# Fitting a minibinder to a Moraxella DUF5666 protein

The target is a DUF5666 domain-containing protein from Moraxella, or possibly one domain of it: MSVTNAPKPTEQATIDTAQPSKVAPSEPSVFVVYSTNRRAEGNAALYTGTLNAKNGCLYIDDLLIVVTGLYVDWQNEPFWIGNNHGEKFALGDKVSVGGSQSNYDGYLANNIINIPNCKAEKVWLTIGIDKSFL

The starting design is a 92-residue minibinder: QIYKKNDKEDLSPEVKKEFIKELEKLAKKYGKNKFSKGILEVLKDPKLTFFQIVIRIWFLSQEYGSDPNDPEGMKKLKDELREIFKKYEKKL

Backbone model:
């Protein structure tokens, strides 16, 4: 079917009996925060950093990843995040993300899905992801 | 870790000419696809700084960075771009 770039957050919409809230992941389940209204376009800044997880949430360096683009795909468990060209990245990978930095404010909070309530002062509004060019 | 660079920082004019020449040569080597043609179009804007060029090419690669008719050539083009970008970042 031709349903493209649909987010897969519903895989983790229910709290499964196998998911205790305090489990430190050895094969981590990572929640990816995303916009309620993902779009093809956005700001065009580039940031390069290392994907990591804290408390089950996805960051690039210290910035909370917030997926706002249609062309970013991911899976929470086993975790990967990638582009619509089939490239997939894992925790610890150095990647480039396109988009812009933003403060985590009330306007943003009202326009994202952040079920485990991932914390950050600053976020990266992510419209694309690929290998680092630098 | 790598943070966002100030977009006012740029290569010296002489080094910038070398950078652009290397990118043009690389794009012409692979010149039958939309990614390579897009690279050449980016390089026509003389106002772009080093990082602005890198960013524009990165975004082109998101749209045009795969080619089912030549996936190996596309992979090689992206790898060579990375080497050129790393080389000239050291010259900022």
């Amino acid at each position: 079917m031709s349903v493209t770039n649909a987010p897969k957050p519903t895989e983790q919409a229910t709290i499964d009996t196998a998911q205790p809230s305090k489990v430190a992941p050895s094969e981590p389940s990572v929640f990816v925060v995303y916009s309620t209204n993902r779009r093809a376009e956005g700001n065009a800044a580039l940031y390069t950093g290392t994907l990591n997880a804290k408390n089950g949430c996805l960051y690039i360096d210290d910035l909370l990843i917030v997926v706002t683009g249609l062309y970013v795909d991911w899976q929470n468990e086993p975790f990967w995040i990638g582009n619509n060209h089939g490239e997939k990245f894992a925790l610890g990978d150095k990647v480039s993300v396109g988009g812009s930095q933003s403060n985590y404010d009330g306007y943003l909070a009202n326009n994202i899905i952040n079920i485990p309530n991932c914390k950050a002062e600053k976020v990266w509004l992510t419209i694309g992801i690929d290998k680092s060019f630098l | 870790q790598i943070y966002k660079k100030n977009d006012k920082e740029d290569l010296s004019p002489e080094v910038k000419k070398e950078f652009i020449k290397e990118l043009e040569k690389l794009a012409k080597k692979y010149g039958k696809n939309k990614f390579s043609k897009g690279i050449l179009e980016v390089l026509k804007d003389p106002k772009l700084t080093f990082f602005q060029i890198v960013i524009r090419i990165w975004f082109l690669s998101q749209e045009y960075g795969s080619d089912p008719n030549d996936p190996e050539g596309m992979k090689k083009l992206k790898d060579e771009l990375r080497e050129i970008f790393k080389k000239y970042e050291k010259k900022l």

The site is mostly β-strand. Target residues Leu46, Val97, Gly98, Ile127 and Gly128 form a largely nonpolar surface, which the loop residues Phe133 and Leu134 extend. The target's His85, Glu87, Asp130 and Lys131 supply a polar rim. The starting binder lays helix 3 across the strands, while helix 4 meets the rim and the Phe133 loop.

Every structure here, and every gain, loss or tie, is a computational estimate rather than a measurement. Each candidate is made from the running best and compared with it.

## Helix 3 and the strand surface

The first candidate, W58F+F59L, ranks better and becomes the running best. The binder's Phe58 keeps all the tryptophan's partners, including target Leu46, Gly98 and Phe133, and adds Ser96. Binder Leu59 holds target Ala44 and Ile127 but lets go of Gly98, while binder Gln62 gains a hydrogen bond to the target's Ile129 backbone. Smaller side chains may seat the helix better, though neither edit is tested alone.

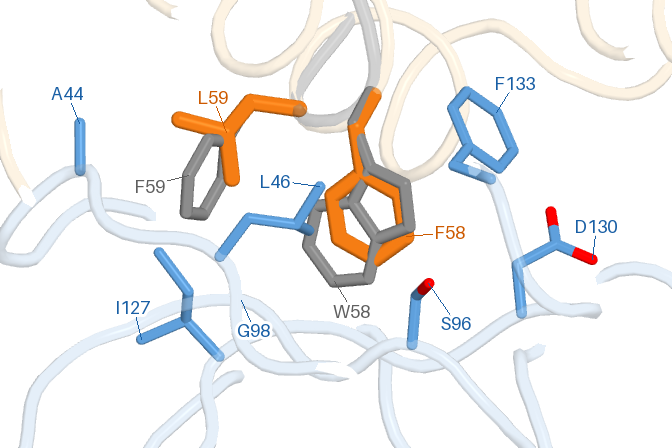
W58F+F59L near target Leu46, Gly98 and Ile127, with the old binder laid onto the new pose, old side chains gray, new ones orange and target residues blue. These views use one predicted model apiece and draw its polar contacts as dashes; some don't hold up in repeat predictions, and the text doesn't count them.

With I55Y+F58T, predicted affinity falls steeply. Binder Ile55 had rested on target Ala44, Ala45 and Leu46, and the candidate has no reliable placement. Crowding at 55 or loss of the broad ring at 58 could be responsible.

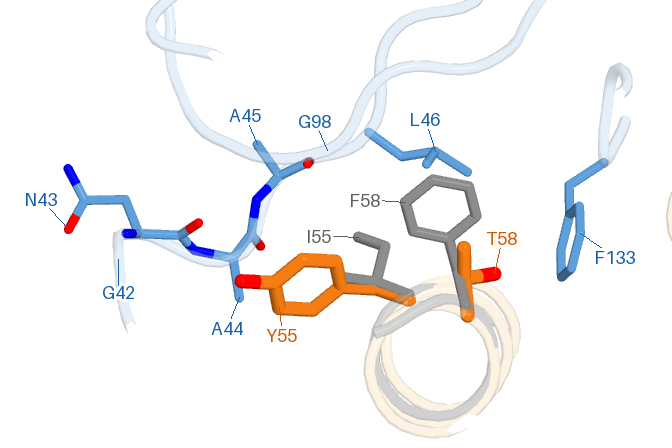
I55Y+F58T overlaid on the earlier pose, near target Ala44, Leu46 and Phe133.

S61E ranks far worse. Binder Ser61 had made a backbone hydrogen bond with target His85, and this edit alone leaves the binding mode uncertain. A longer, negative side chain may sit badly near the target's Asp130.

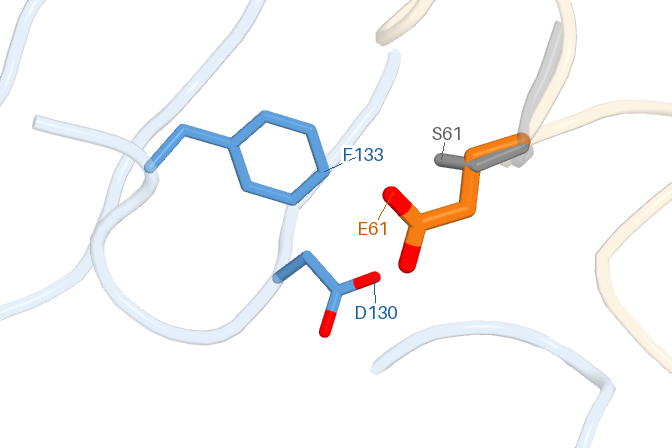
S61E overlaid on the earlier pose, beside target Asp130 and Phe133.

V54I+S61D is a much poorer predicted binder, with no convincing docked structure. Another acid at 61 fits the idea of charge repulsion, but enlarging binder Val54, which touches target Leu134, may also contribute.

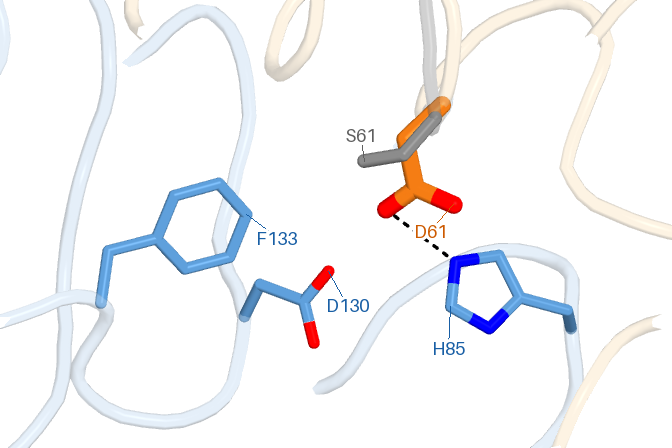
S61D with target His85, Asp130 and Phe133.

Y3M+Q62W brings a predicted loss. On binder strand 1, Met3 pairs its backbone with target Leu46, which Tyr3 only grazed. Binder Trp62 spreads onto target Gly98 and Ile127 but gives up glutamine's hydrogen bond to the Ile129 backbone. That bond may matter more than the extra packing, although other contacts slip too and the edits cannot be separated.

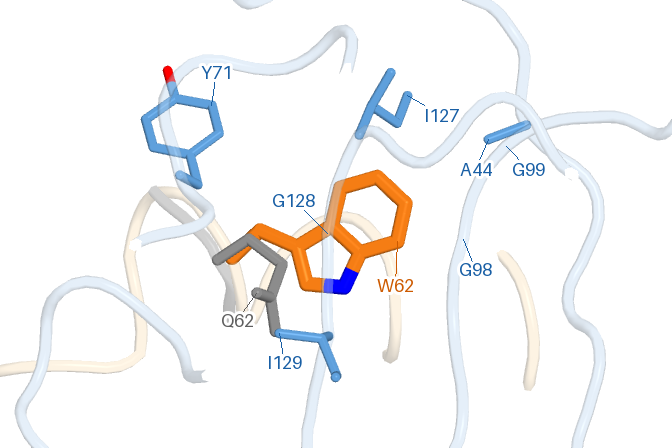
Q62W among target Tyr71, Gly98, Ile127 and Ile129.

## In and around the Phe133 loop

R82Q+K86M, both on helix 4, ranks far worse. Binder Arg82 had formed a salt bridge with target Asp130 and lain against Lys131 and Phe133, whereas binder Lys86 only brushed target Leu134. No dependable complex emerges, and the missing salt bridge is a plausible but unproven cause.

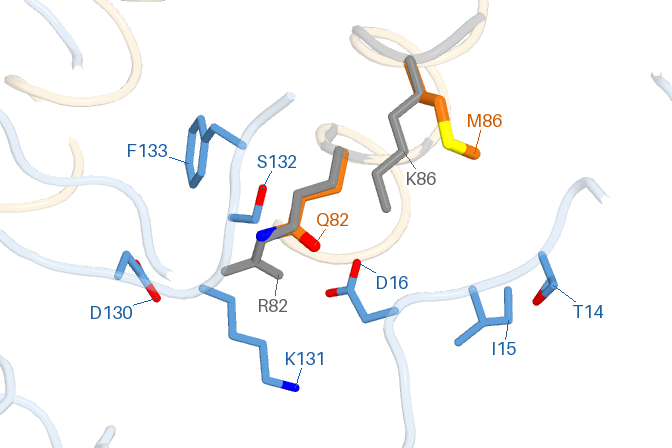
R82Q+K86M overlaid on the earlier pose, near target Asp130, Lys131 and Phe133.

Predicted affinity falls with F50L. The binder's Phe50 had reached target Leu134, but leucine finds no lasting partner. Binder Phe51 and Val54 also lose hold of Leu134, suggesting that the ring helps organize a hydrophobic cluster around it.

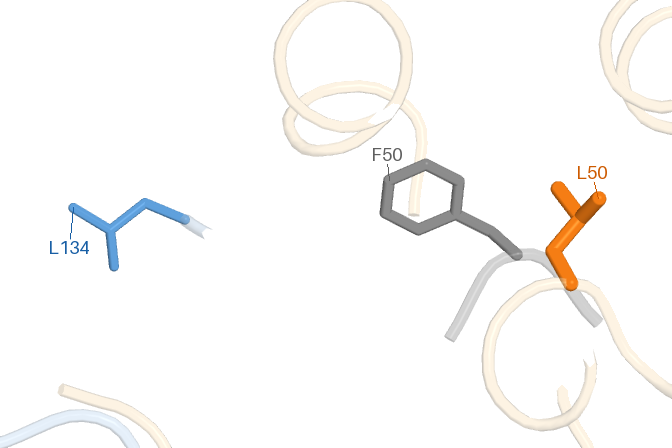
F50L beside target Leu134.

F58W+S66I gives a large predicted loss and cannot be placed with confidence. It returns tryptophan to the center and replaces Ser66, a binder loop residue resting on target His85. The starting design accommodated Trp58, albeit beside Phe59, so the larger ring need not be the whole explanation.

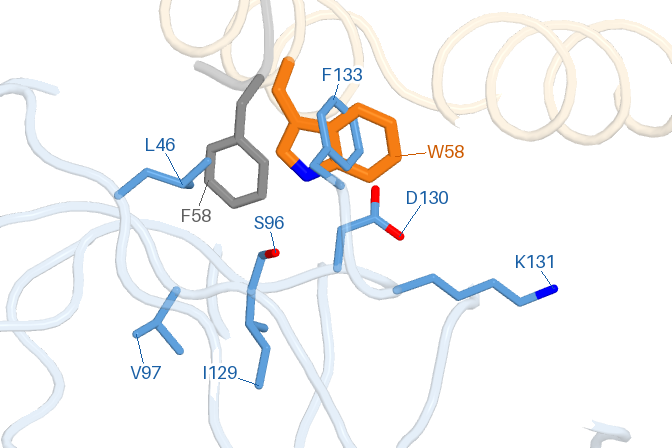
F58W overlaid on the earlier pose, among target Leu46, Val97 and Phe133.

V54K is a poorer predicted binder. Lysine reaches target Leu46 and Phe133 and hydrogen bonds to the latter's backbone, yet binder positions 50, 51 and 54 all leave target Leu134. As with F50L, the decline accompanies a breakup of that cluster, and the new contacts apparently do not compensate.

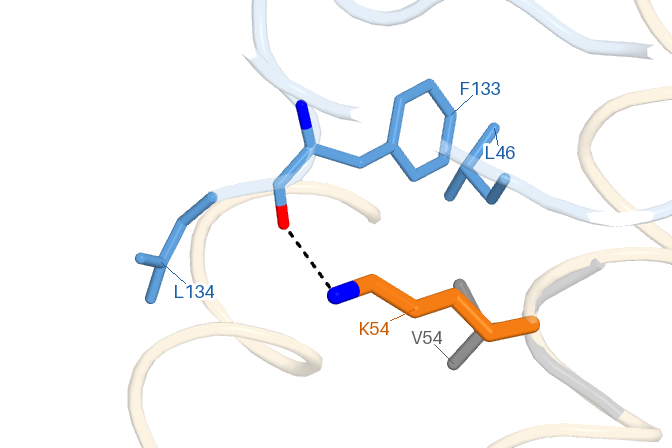
V54K with target Leu46, Phe133 and Leu134.

K5H+K86Y ranks much worse, leaving the docking unresolved. The binder's Lys5 and Lys86 had only skimmed target Ala45 and Leu134, respectively, so the contacts do not explain the size of the drop.

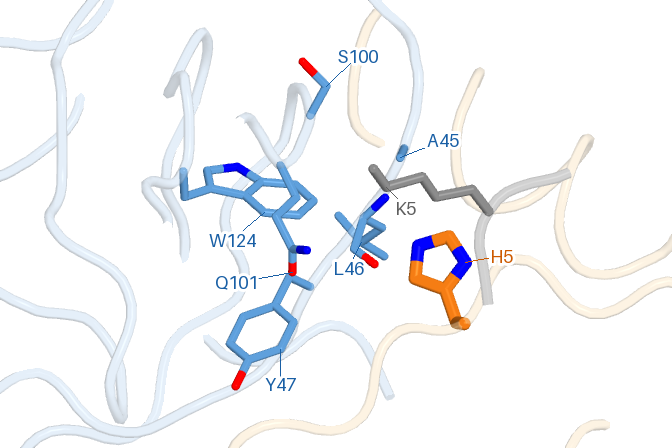
K5H overlaid on the earlier pose, near target Ala45, Tyr47 and Trp124.

For F58I+S61M, predicted affinity falls sharply, and no clear binding mode remains. A branched isoleucine probably cannot cover the target's Gly98 and Gly128 as a flat ring does. Methionine at binder position 61 also adds bulk, so either edit could be at fault.

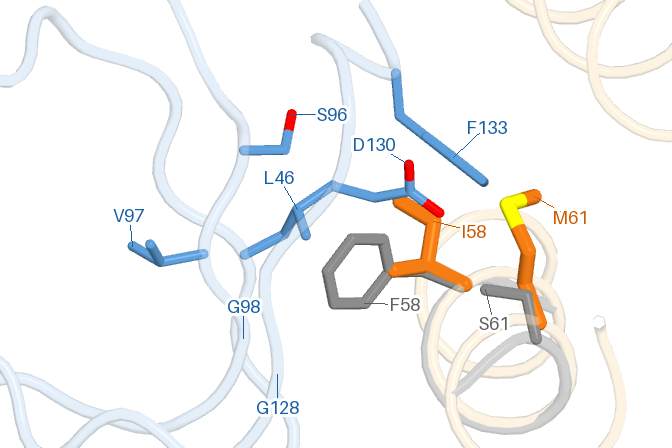
F58I+S61M overlaid on the earlier pose, near target Gly98, Gly128 and Asp130.

## The polar rim and the binder's flanks

K78R yields a predicted gain and is carried forward. Binder Lys78 had paired with target Asp130; arginine instead forms a salt bridge with Glu87 and leans on His85. Its long reach and flat, charged tip seem suited to that pair. Elsewhere, the binder's Gln62 and Glu63 gain hydrogen bonds to target Asp130 and Tyr71, respectively.

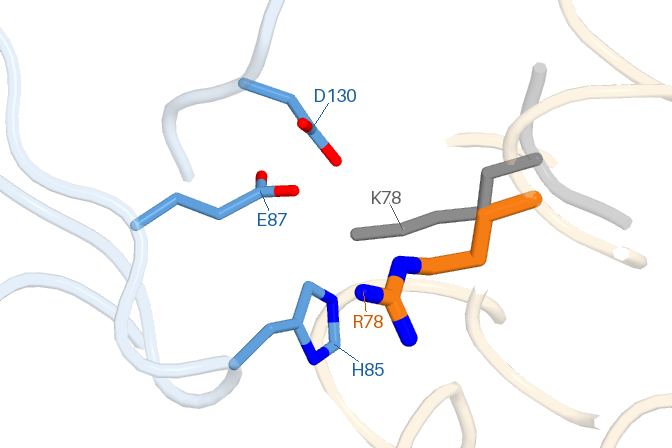
K78R with target His85, Glu87 and Asp130.

K4F ranks about the same, so the running best stays. Neither lysine nor phenylalanine at this position on binder strand 1 keeps in touch with the target, which fits the neutral result.

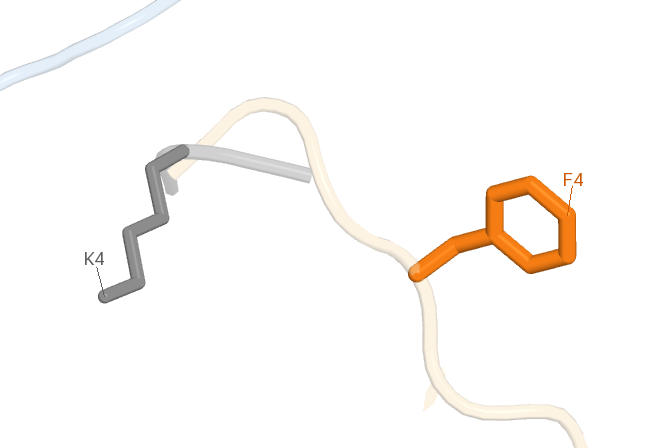
K4F with the old binder laid onto the new pose and no target residue near enough to draw.

R78D makes a far poorer predicted binder. The contacts with target His85 and Glu87 vanish, and the new aspartate sits near the similarly charged target Asp130. Binder Gln62 also loses its hydrogen bond to that residue. Lysine, arginine and aspartate together suggest that position 78 needs length and positive charge.

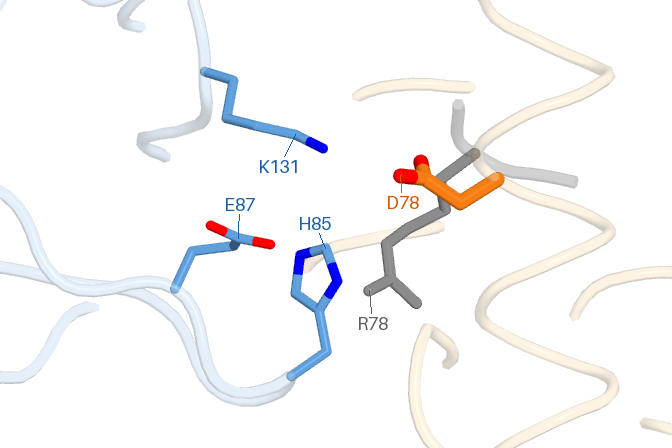
R78D with target His85, Glu87 and Lys131.

Y3T+G65A produces a large predicted loss. Binder position 3 moves from target Leu134 to Leu46, and binder Ala65 settles against target Asn84 and His85. Meanwhile, binder Val54 and Glu63 lose their links to target Leu134 and Tyr71. Uncovering Leu134 or removing a flexible loop glycine might outweigh the added contacts.

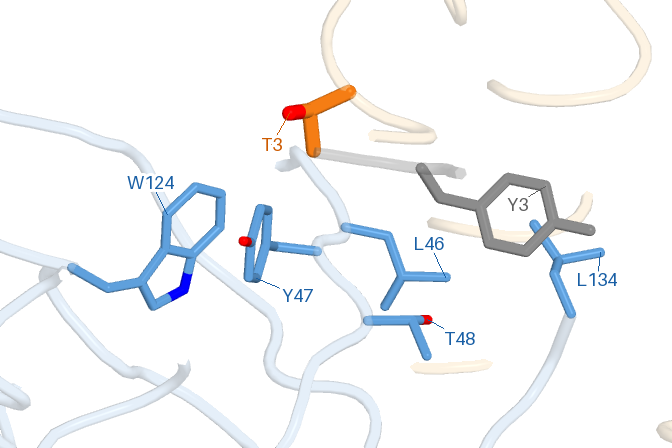
Y3T near target Leu46, Thr48 and Leu134.

## The central patch and the strand edge

L59G+S66T ranks far worse, without a trustworthy pose. Glycine removes the side chain that met target Ile127 and tends to destabilize helices, while threonine adds a branch near target His85. Both candidates that alter binder Ser66 fare badly, but neither isolates it.

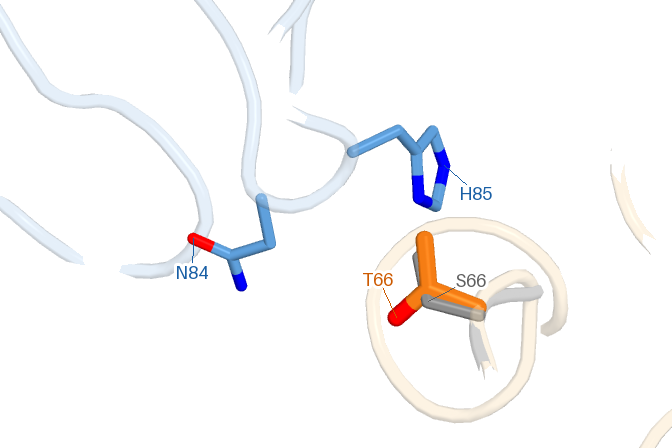
S66T overlaid on the earlier pose, beside target Asn84 and His85.

Predicted affinity falls a long way with V54S+F85H, and the binder's position becomes uncertain. Its Val54 and Phe85 had covered target Leu134 and Phe133, respectively. Polar replacements presumably make poor partners for this greasy pair.

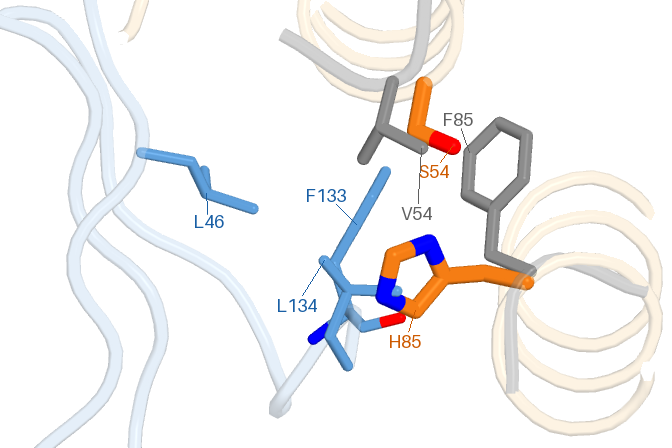
V54S+F85H overlaid on the earlier pose, near target Leu46, Phe133 and Leu134.

F58S+Q62R is a much poorer predicted binder, with no well-defined complex. It removes both the central ring and the glutamine that hydrogen bonds to target Ile129 and Asp130. Every nonaromatic residue tried at binder position 58 accompanies a large drop, though always alongside another edit.

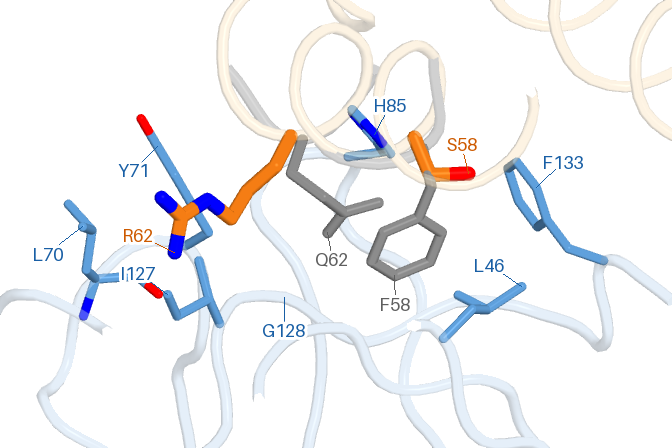
F58S+Q62R overlaid on the earlier pose, among target Leu46, Tyr71 and Gly128.

K4L+K5M ranks better and becomes the running best. Neither lysine had a stable target contact. Now binder Met5 rests on target Ala44 and joins it in a backbone-to-backbone hydrogen bond, while binder Leu4 lightly touches Ala44 and Ala45. Binder Lys86 also picks up target Ser132. The nonpolar pair may help the binder lie along the target's strand edge, though the credit cannot be divided.

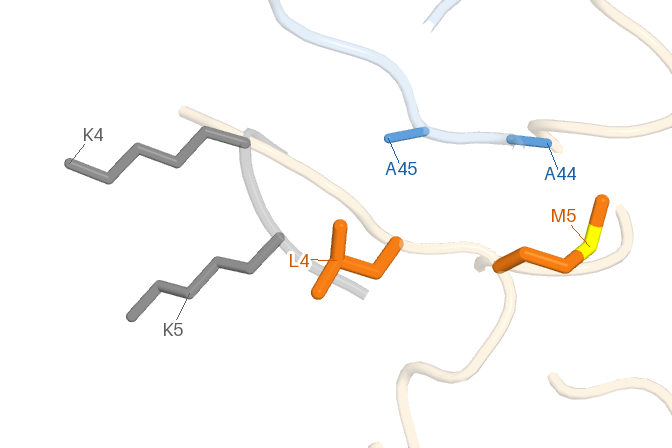
K4L+K5M beside target Ala44 and Ala45, with the old binder laid onto the new pose.

## What this target wants

The best design overall carries K4L+K5M+W58F+F59L+K78R and ranks far better than the start, with a confidently predicted interface.

Its sequence is: QIYLMNDKEDLSPEVKKEFIKELEKLAKKYGKNKFSKGILEVLKDPKLTFFQIVIRIFLLSQEYGSDPNDPEGMKKLRDELREIFKKYEKKL

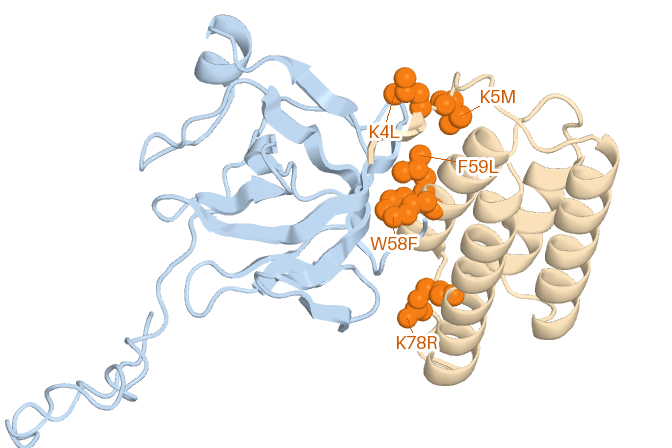
The final complex, with the target pale blue, the binder pale orange and side chains that differ from the start as orange spheres.

At the center, the predictions favor an aromatic ring at binder position 58 over the target's Leu46, Gly98 and Gly128, with Phe58 plus Leu59 the best pairing tried. Around target Phe133 and Leu134, they favor hydrophobic cover from binder Phe50, Phe51, Val54 and Phe85.

At the rim, the preferred binder offers Arg78 to target Glu87 and His85, Arg82 to Asp130, and Gln62 as a hydrogen-bond partner for Ile129 and Asp130. Along the strand edge, binder Gln1, Tyr3 and Met5 pair backbones with target Thr48, Leu46 and Ala44, and nonpolar residues at 4 and 5 together outrank lysines.

The predictions argue against acids at binder positions 61 and 78, lysine at 54 and a smaller side chain at 50. Less directly, paired edits warn against losing the ring at 58 or enlarging the binder's Gly65 and Ser66. New contacts tend not to raise predicted affinity when they come at the expense of the cluster around target Leu134.